The target is the bacterial endoribonuclease YbeY: MSATSPHQTSTRYVRSSPRPLLESFTQESVMRKRITLLATRRIQRKAALRRLVKSVLDAQGCNKRVNIVLTDDETLRDLNERFKGRKGPTDVLAFDFEEPDFLGEVYVSLDRAREQALDYGVSEEEEIERLVLHGLLHLLGYPHTQMEPIMKRYLG

The starting nanobody, numbered sequentially rather than by an antibody scheme: QVQLVESGGGLVQPGGSLRLSCAASGSVSFVLRVGWYRQAPGEQRESVASMFGDFLLAYADSVKGRFTISRDNAKNTVALQMNSLKPEDTAVYYCHARFIDDGKPRAYWGQGTQVTVSS

Nothing here has been tested at the bench, and all structures and effects on binding are a model's predictions.

What does p.Arg33Ser/p.Phe55Ile/p.Gly103Ser do to the starting design? The binder's Phe55 rests against YbeY's Arg19, Leu22 and Thr40, while its Arg33 and Gly103 only graze the target. The mutant is predicted to be tolerated, with no real gain, so the start remains the current lead. Ile55 keeps most of those contacts, suggesting the ring is dispensable, and Ser33 hydrogen-bonds to the target's Glu105.

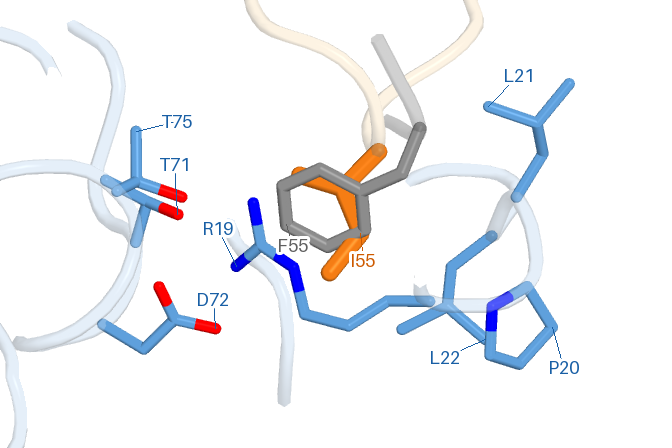
Binder p.Phe55Ile near target Arg19, Leu21 and Leu22, with the old side chain gray, the new one orange and target residues blue. Here and below, any dashes link polar atoms that lie close in one sampled model; a bond that most other predictions lack is treated as absent in the text.

How does p.Phe55Leu/p.Leu56Lys/p.Tyr59Leu fare? Beside Phe55 in the binder's CDR2 loop, Leu56 touches YbeY's Leu22, Ser24, Ala39 and Thr40, and Tyr59 meets its Glu23. This mutant is expected to be a much weaker binder. The nanobody shifts, Lys56 and Leu59 find no lasting partner, and Leu55 holds only target Thr40. Putting a charge in place of a well-packed leucine is one plausible cause.

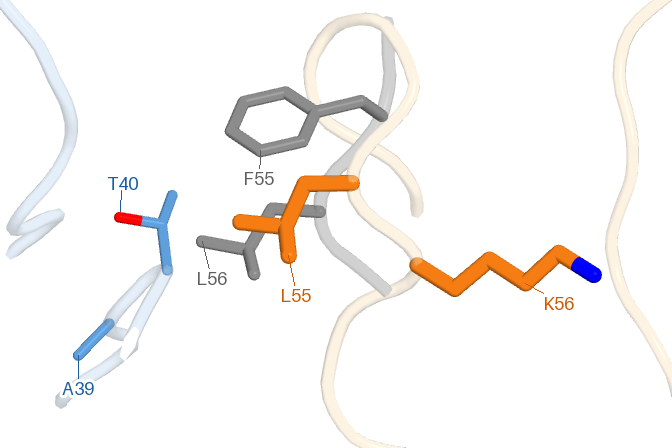
Binder p.Phe55Leu/p.Leu56Lys by target Ala39 and Thr40, with the old binder laid onto the new pose.

What about p.Arg33Asn/p.Phe55Gly? The binder's Arg33 just reaches target Glu105, and its Phe55 adds a backbone hydrogen bond with target Leu22 to its packing. The pair is predicted to improve binding and becomes the current lead. Asn33 hydrogen-bonds to YbeY's Glu105, Gly55 lets go of the target, and the binder's Asp54 trades a salt bridge with target Arg15 for a hydrogen bond to Thr71. Glycine's flexibility may let the loop settle into this new pose.

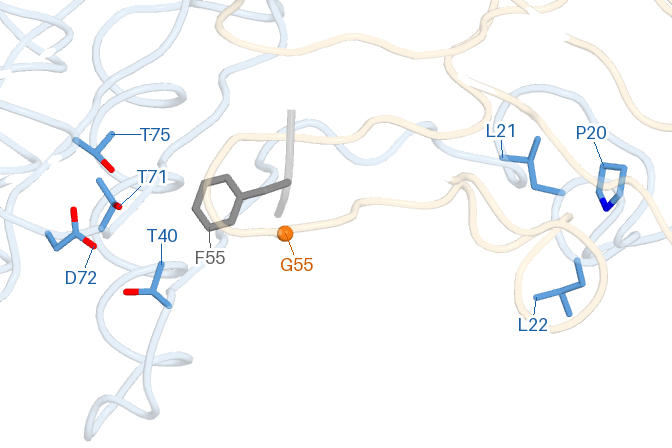
Binder p.Phe55Gly with target Leu22, Thr40 and Thr71.

What happens with p.Phe30Lys/p.Leu32Phe/p.Pro105Ile? In CDR1, Phe30 lies on YbeY's helical Asp78, Leu79 and Arg82, and Leu32 on its Leu79, Phe95 and Tyr107. In CDR3, Pro105 nestles against target Phe83, Phe95 and Phe97. The mutations are predicted to be severely damaging. Although Phe32 reaches all three phenylalanines in the shifted pose, Ile105 keeps only Phe97 and Lys30 merely brushes target Arg82. Lost packing at both binder positions probably outweighs the gain.

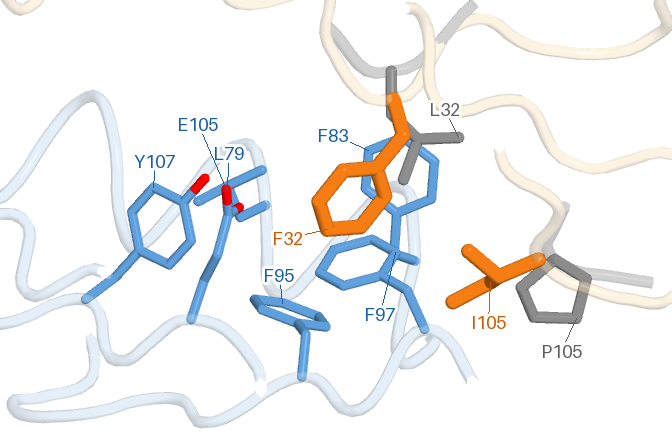
Binder p.Leu32Phe/p.Pro105Ile among target Phe83, Phe95 and Phe97, with the old binder laid onto the new pose.

Where does p.Asn33Lys/p.Pro105Glu take things? The binder's Asn33 bonds to target Glu105, and its Pro105 sits on the phenylalanine cluster. Binding is predicted to be badly impaired. No reliable pose emerges, so the cause is uncertain, but a charged glutamate should be a poor match for three aromatic rings.

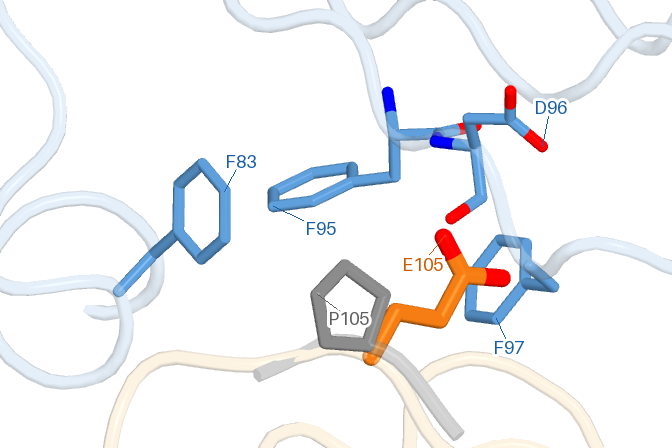
Binder p.Pro105Glu beside target Phe83, Phe95 and Phe97, laid onto the earlier pose.

What is the effect of p.Leu32Asn/p.Gly103Ile/p.Pro105Leu? The binder's Leu32 and Pro105 share target Phe95, while its Gly103 skims target Arg82, Phe83 and Lys84. A far weaker binder is expected, and it cannot be placed with confidence. Asparagine brings polarity to a greasy patch, and leucine lacks the rigidity of proline, so either could contribute.

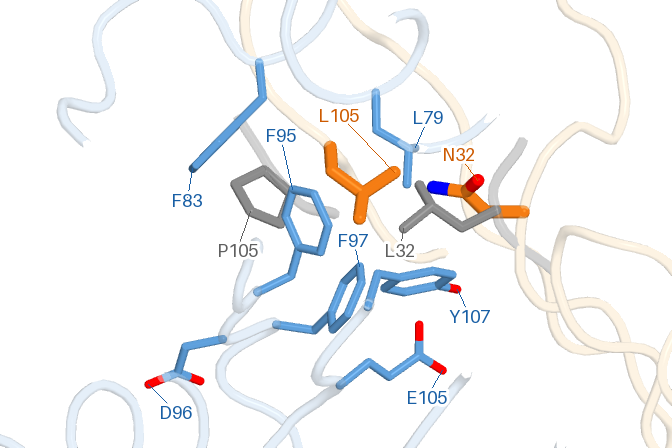
Binder p.Leu32Asn/p.Pro105Leu near target Leu79, Phe95 and Phe97, laid onto the earlier pose.

How about p.Phe52Tyr/p.Ile100Met? The binder's Phe52 covers Leu38 and Val69 on YbeY's strands, and its Ile100 contacts target Arg82, Phe83 and Phe95. The pair is predicted to impair binding. Tyr52 keeps its packing and adds a hydrogen bond to target Asn67, while Met100 loses target Arg82. These modest differences do not clearly explain the decline.

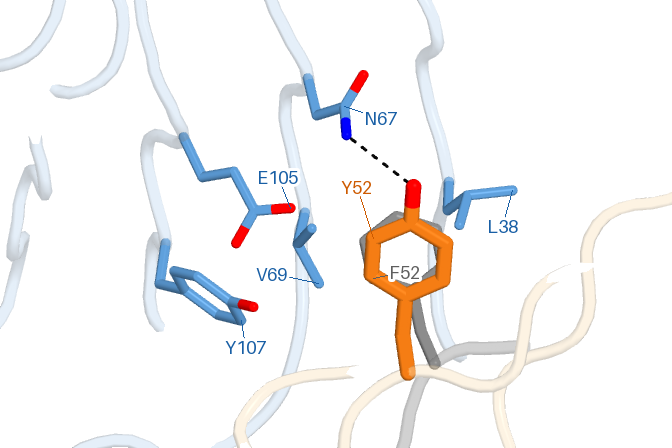
Binder p.Phe52Tyr with target Leu38, Asn67 and Val69.

What comes of p.Asn33His/p.Asp54Arg/p.Gly103Tyr? The binder's Asn33 bonds to target Glu105, its Asp54 bonds to target Thr71 and Thr75 close to the acidic Asp72, and its Gly103 makes only light contact. This mutant is predicted to be highly damaging. Arg54 forms a salt bridge with YbeY's Glu74 and Tyr103 leans on its Phe83, but the hydrogen bonds from binder positions 33 and 54 are gone. The larger side chains may fit those sites poorly.

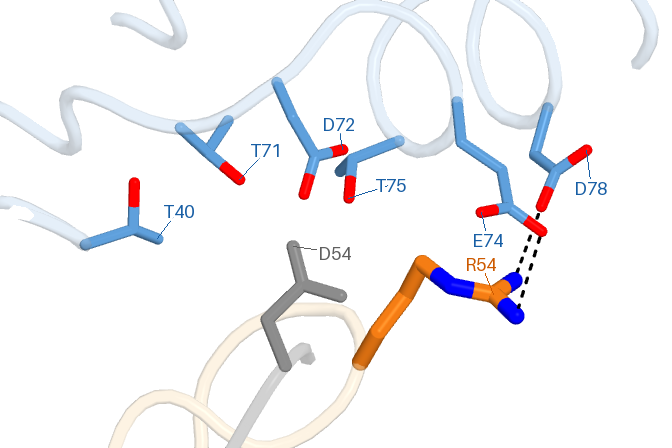
Binder p.Asp54Arg with target Thr71, Glu74 and Thr75.

What does p.Phe30Tyr/p.Gly53Ile/p.Ile100Leu bring? The binder's Phe30 and Ile100 both touch target Arg82, and its Gly53 has no regular partner. The mutant is expected to be a stronger binder and takes over as the current lead. Tyr30 keeps its packing and hydrogen-bonds to YbeY's Asp78, Ile53 reaches its Thr75 and Tyr107, and Leu100 holds its Phe83 and Phe95. As the pose adjusts, the binder's Leu32 moves over to target Phe97. The added bond and packing probably help, though no mutation can be credited alone.

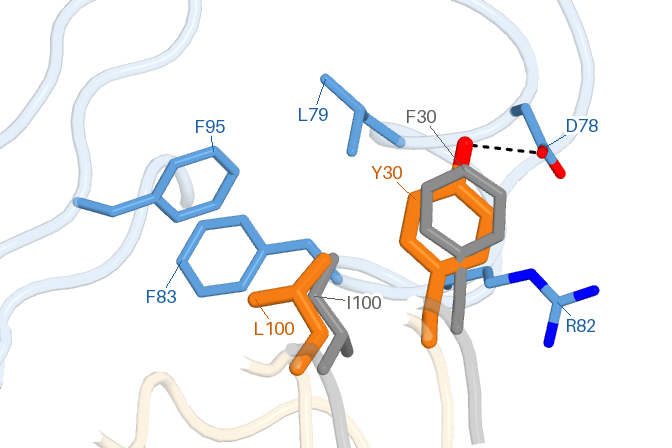
Binder p.Phe30Tyr/p.Ile100Leu against target Asp78, Arg82, Phe83 and Phe95.

Does p.Leu57Ile/p.Phe99Leu make a difference? The binder's Leu57 and Phe99 only brush target Leu38 and Phe97, respectively. The swaps are predicted to be tolerated, and the current lead stands. Both new side chains remain marginal to the interface, which likely explains the flat result.

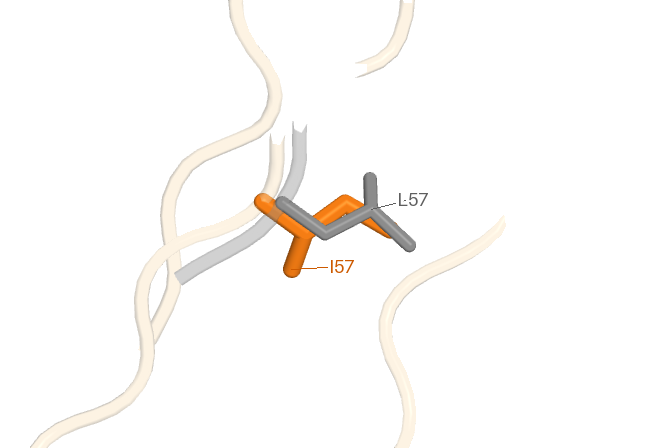
Binder p.Leu57Ile, with no target residue close enough to draw.

What follows from p.Tyr30Val/p.Leu56Trp/p.Ala58Ser? The binder's Tyr30 grips the helix at target Asp78, Leu79 and Arg82, its Leu56 lies on target Leu38 and Thr40, and its Ala58 is peripheral. The combination is predicted to be damaging. Val30 retains only YbeY's Arg82, Trp56 exchanges its Thr40 for Ala39, and the pose moves. Valine is probably too short to cover the helix, and it has no hydroxyl to offer.

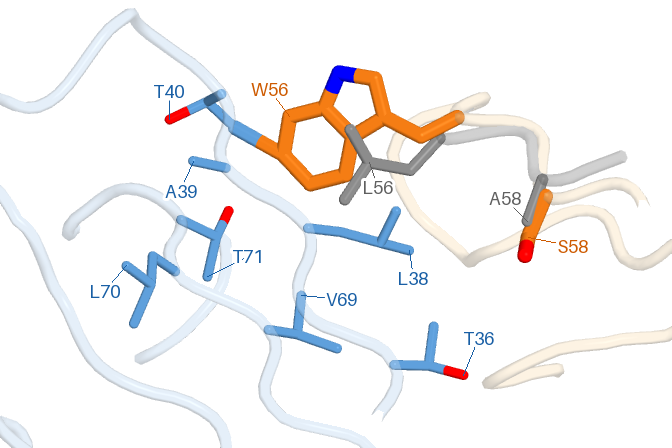
Binder p.Leu56Trp/p.Ala58Ser near target Thr36, Leu38, Ala39 and Thr40.

How does p.Tyr30His/p.Leu56Ile/p.Arg98Tyr turn out? With Tyr30 on the helix and Leu56 by target Leu38, the binder's Arg98 forms salt bridges to YbeY's Glu99 and Glu105 and packs against its Phe97 and Phe102. The mutations are predicted to impair binding sharply, and the pose is unresolved. Tyrosine cannot form those salt bridges, making position 98 a reasonable suspect.

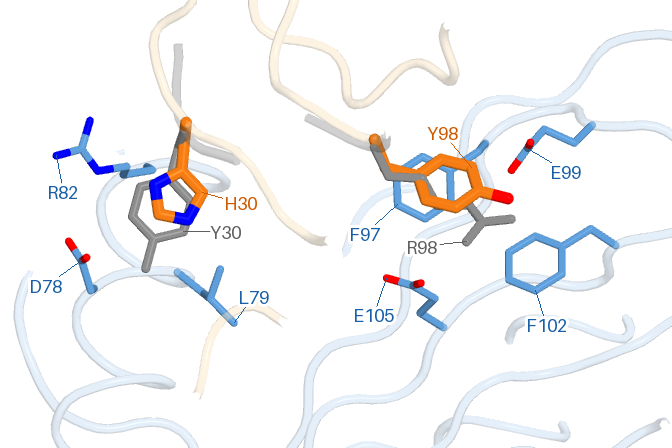
Binder p.Tyr30His/p.Arg98Tyr with target Asp78, Glu99 and Glu105, laid onto the earlier pose.

And p.Tyr30His/p.Leu32Pro/p.Leu56Arg? The binder's Tyr30 bonds to target Asp78, its Leu32 touches target Phe97, and its Leu56 covers target Leu38 and Thr40. A weaker binder is expected. His30 hydrogen-bonds to YbeY's Asp78 and Arg82, Pro32 to its Tyr107 through the backbone, and Arg56 to the backbone of its Ala39 and Leu70. Yet the pose shifts, and packing is lost on target Thr75, Asp78 and Tyr107. The extra polar bonds apparently fail to make up for it.

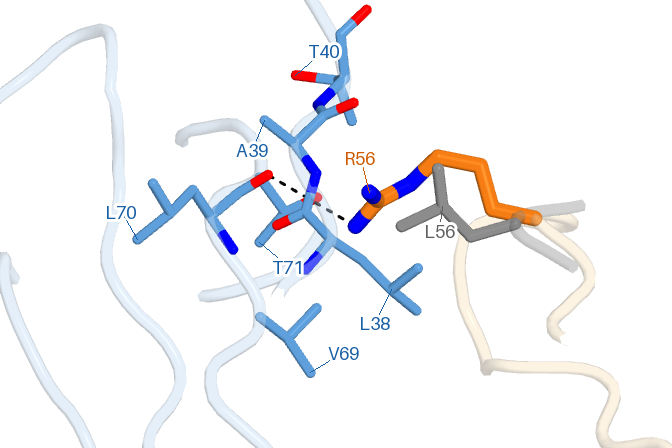
Binder p.Leu56Arg with target Leu38, Ala39, Thr40 and Leu70.

What changes with p.Ile53Val/p.Asp54Gly/p.Arg106Lys? The binder's Ile53 meets target Thr75 and Tyr107, its Asp54 bonds to target Thr71 and Thr75, and its Arg106 grazes target Phe97. The mutant is predicted to be tolerated but does not displace the current lead. Val53 keeps only YbeY's Thr75 and Gly54 makes no hydrogen bonds, while the binder's Leu32 returns to target Leu79, Phe95 and Tyr107. That repacking, or relief of repulsion from target Asp72, may offset the losses.

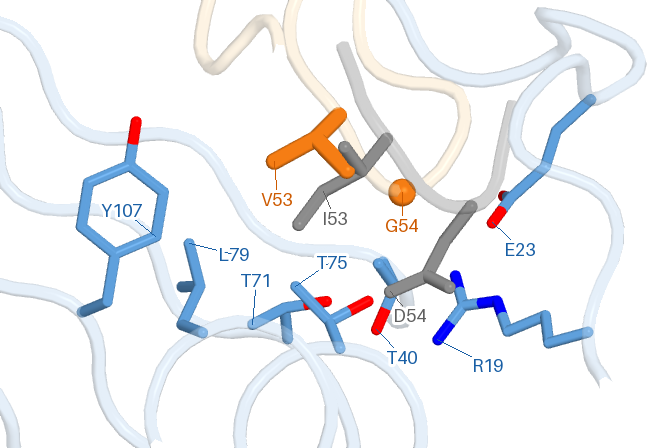
Binder p.Ile53Val/p.Asp54Gly near target Thr71, Thr75 and Tyr107.

What of p.Asn33Asp/p.Gly103Tyr? The binder's Asn33 bonds to target Glu105, and its Gly103 hovers by target Arg82 and Phe83. Predicted binding is essentially unchanged, so neither mutation is kept. Asp33 faces the like-charged glutamate, while Tyr103 spreads across target Arg82 to Gly85, and the two effects may cancel. This also suggests that Tyr103 was not the main problem in the mutant carrying Arg54.

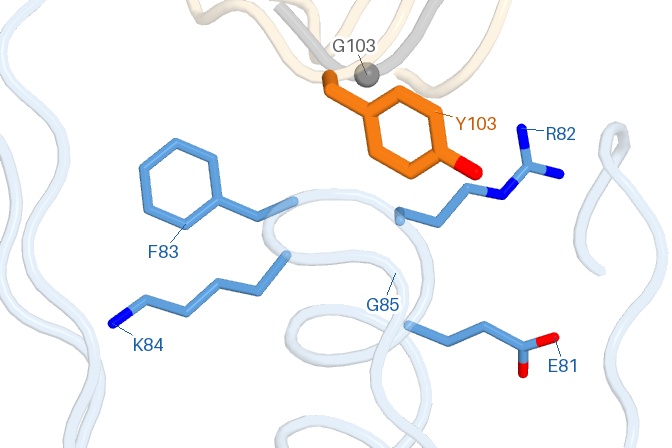
Binder p.Gly103Tyr along target Arg82 to Gly85, with the old binder laid onto the new pose.

What does p.Phe52Asn/p.Ile53Phe do? The binder's Phe52 sits on target Leu38, Asn67 and Val69, with Ile53 next door on target Thr75 and Tyr107. The pair is predicted to be very damaging. Asn52 scarcely reaches the strands, Phe53 keeps only YbeY's Thr75, and the displaced binder loses its hydrogen bonds to target Asp78 and Glu105. Poorer packing on the strands may be what unseats it.

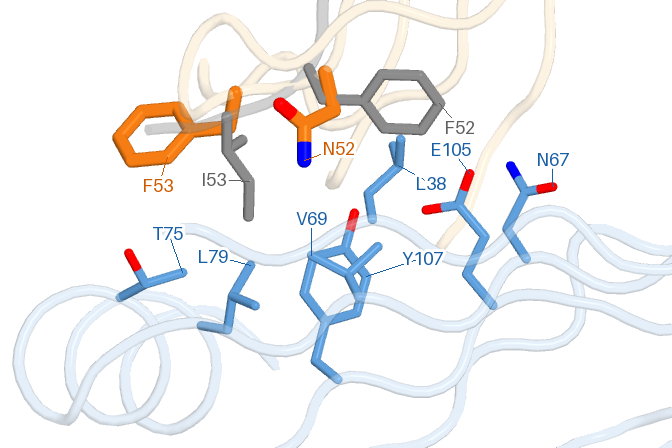
Binder p.Phe52Asn/p.Ile53Phe with target Leu38, Val69, Thr75 and Tyr107.

How does p.Phe52Thr/p.Asp54Gly/p.Phe99Ala compare? The binder's Phe52 covers the strands, its Asp54 bonds to target Thr71 and Thr75, and its Phe99 hardly engages YbeY. The mutant is predicted to be tolerated, leaving the current lead in place. Gly54 loses contact, but in a shifted pose Thr52 packs on target Val69 and Tyr107, and the binder's Leu32 regains target Leu79, Phe95 and Tyr107. A small side chain can apparently serve at position 52 if it still packs.

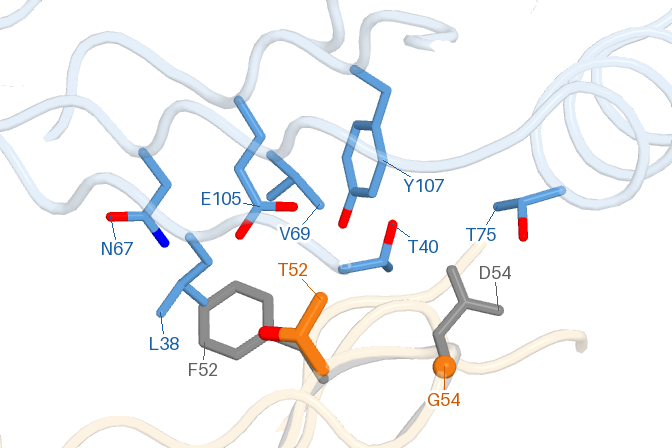
Binder p.Phe52Thr/p.Asp54Gly near target Thr40, Val69 and Tyr107.

The best design overall carries p.Phe30Tyr/p.Arg33Asn/p.Gly53Ile/p.Phe55Gly/p.Ile100Leu and is expected to be a stronger binder than the start, with a confidently modelled interface: QVQLVESGGGLVQPGGSLRLSCAASGSVSYVLNVGWYRQAPGEQRESVASMFIDGLLAYADSVKGRFTISRDNAKNTVALQMNSLKPEDTAVYYCHARFLDDGKPRAYWGQGTQVTVSS

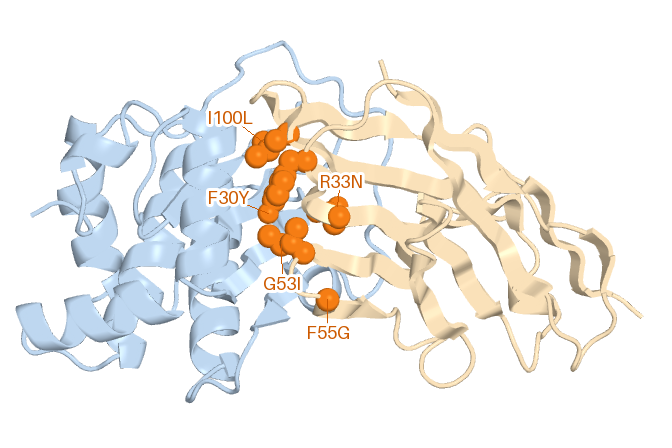
The final complex, with YbeY pale blue, the nanobody pale orange and side chains that differ from the start as orange spheres.

The predictions favor a binder that covers YbeY's Phe83, Phe95 and Phe97 with nonpolar side chains, here Leu32, Leu100 and Pro105. They also favor Tyr30 on the target helix at Asp78, Arg98 between the target's Glu99 and Glu105, and a small polar residue at binder position 33. In CDR2, the preferred pattern is Phe or Thr at 52, Ile or Val at 53 and Leu at 56, packed on the target's strands and the nearby Thr75, with Gly at 55. Binder positions 54, 57, 99, 103 and 106 accept at least some change.

Every mutant replacing the binder's Leu32, Leu56, Arg98 or Pro105, or putting anything but Phe or Tyr at 30, is predicted to be weaker, although those mutations always came in combination. The predictions likewise argue against bulky or basic replacements at binder positions 33 and 54, and against giving up close packing for extra hydrogen bonds.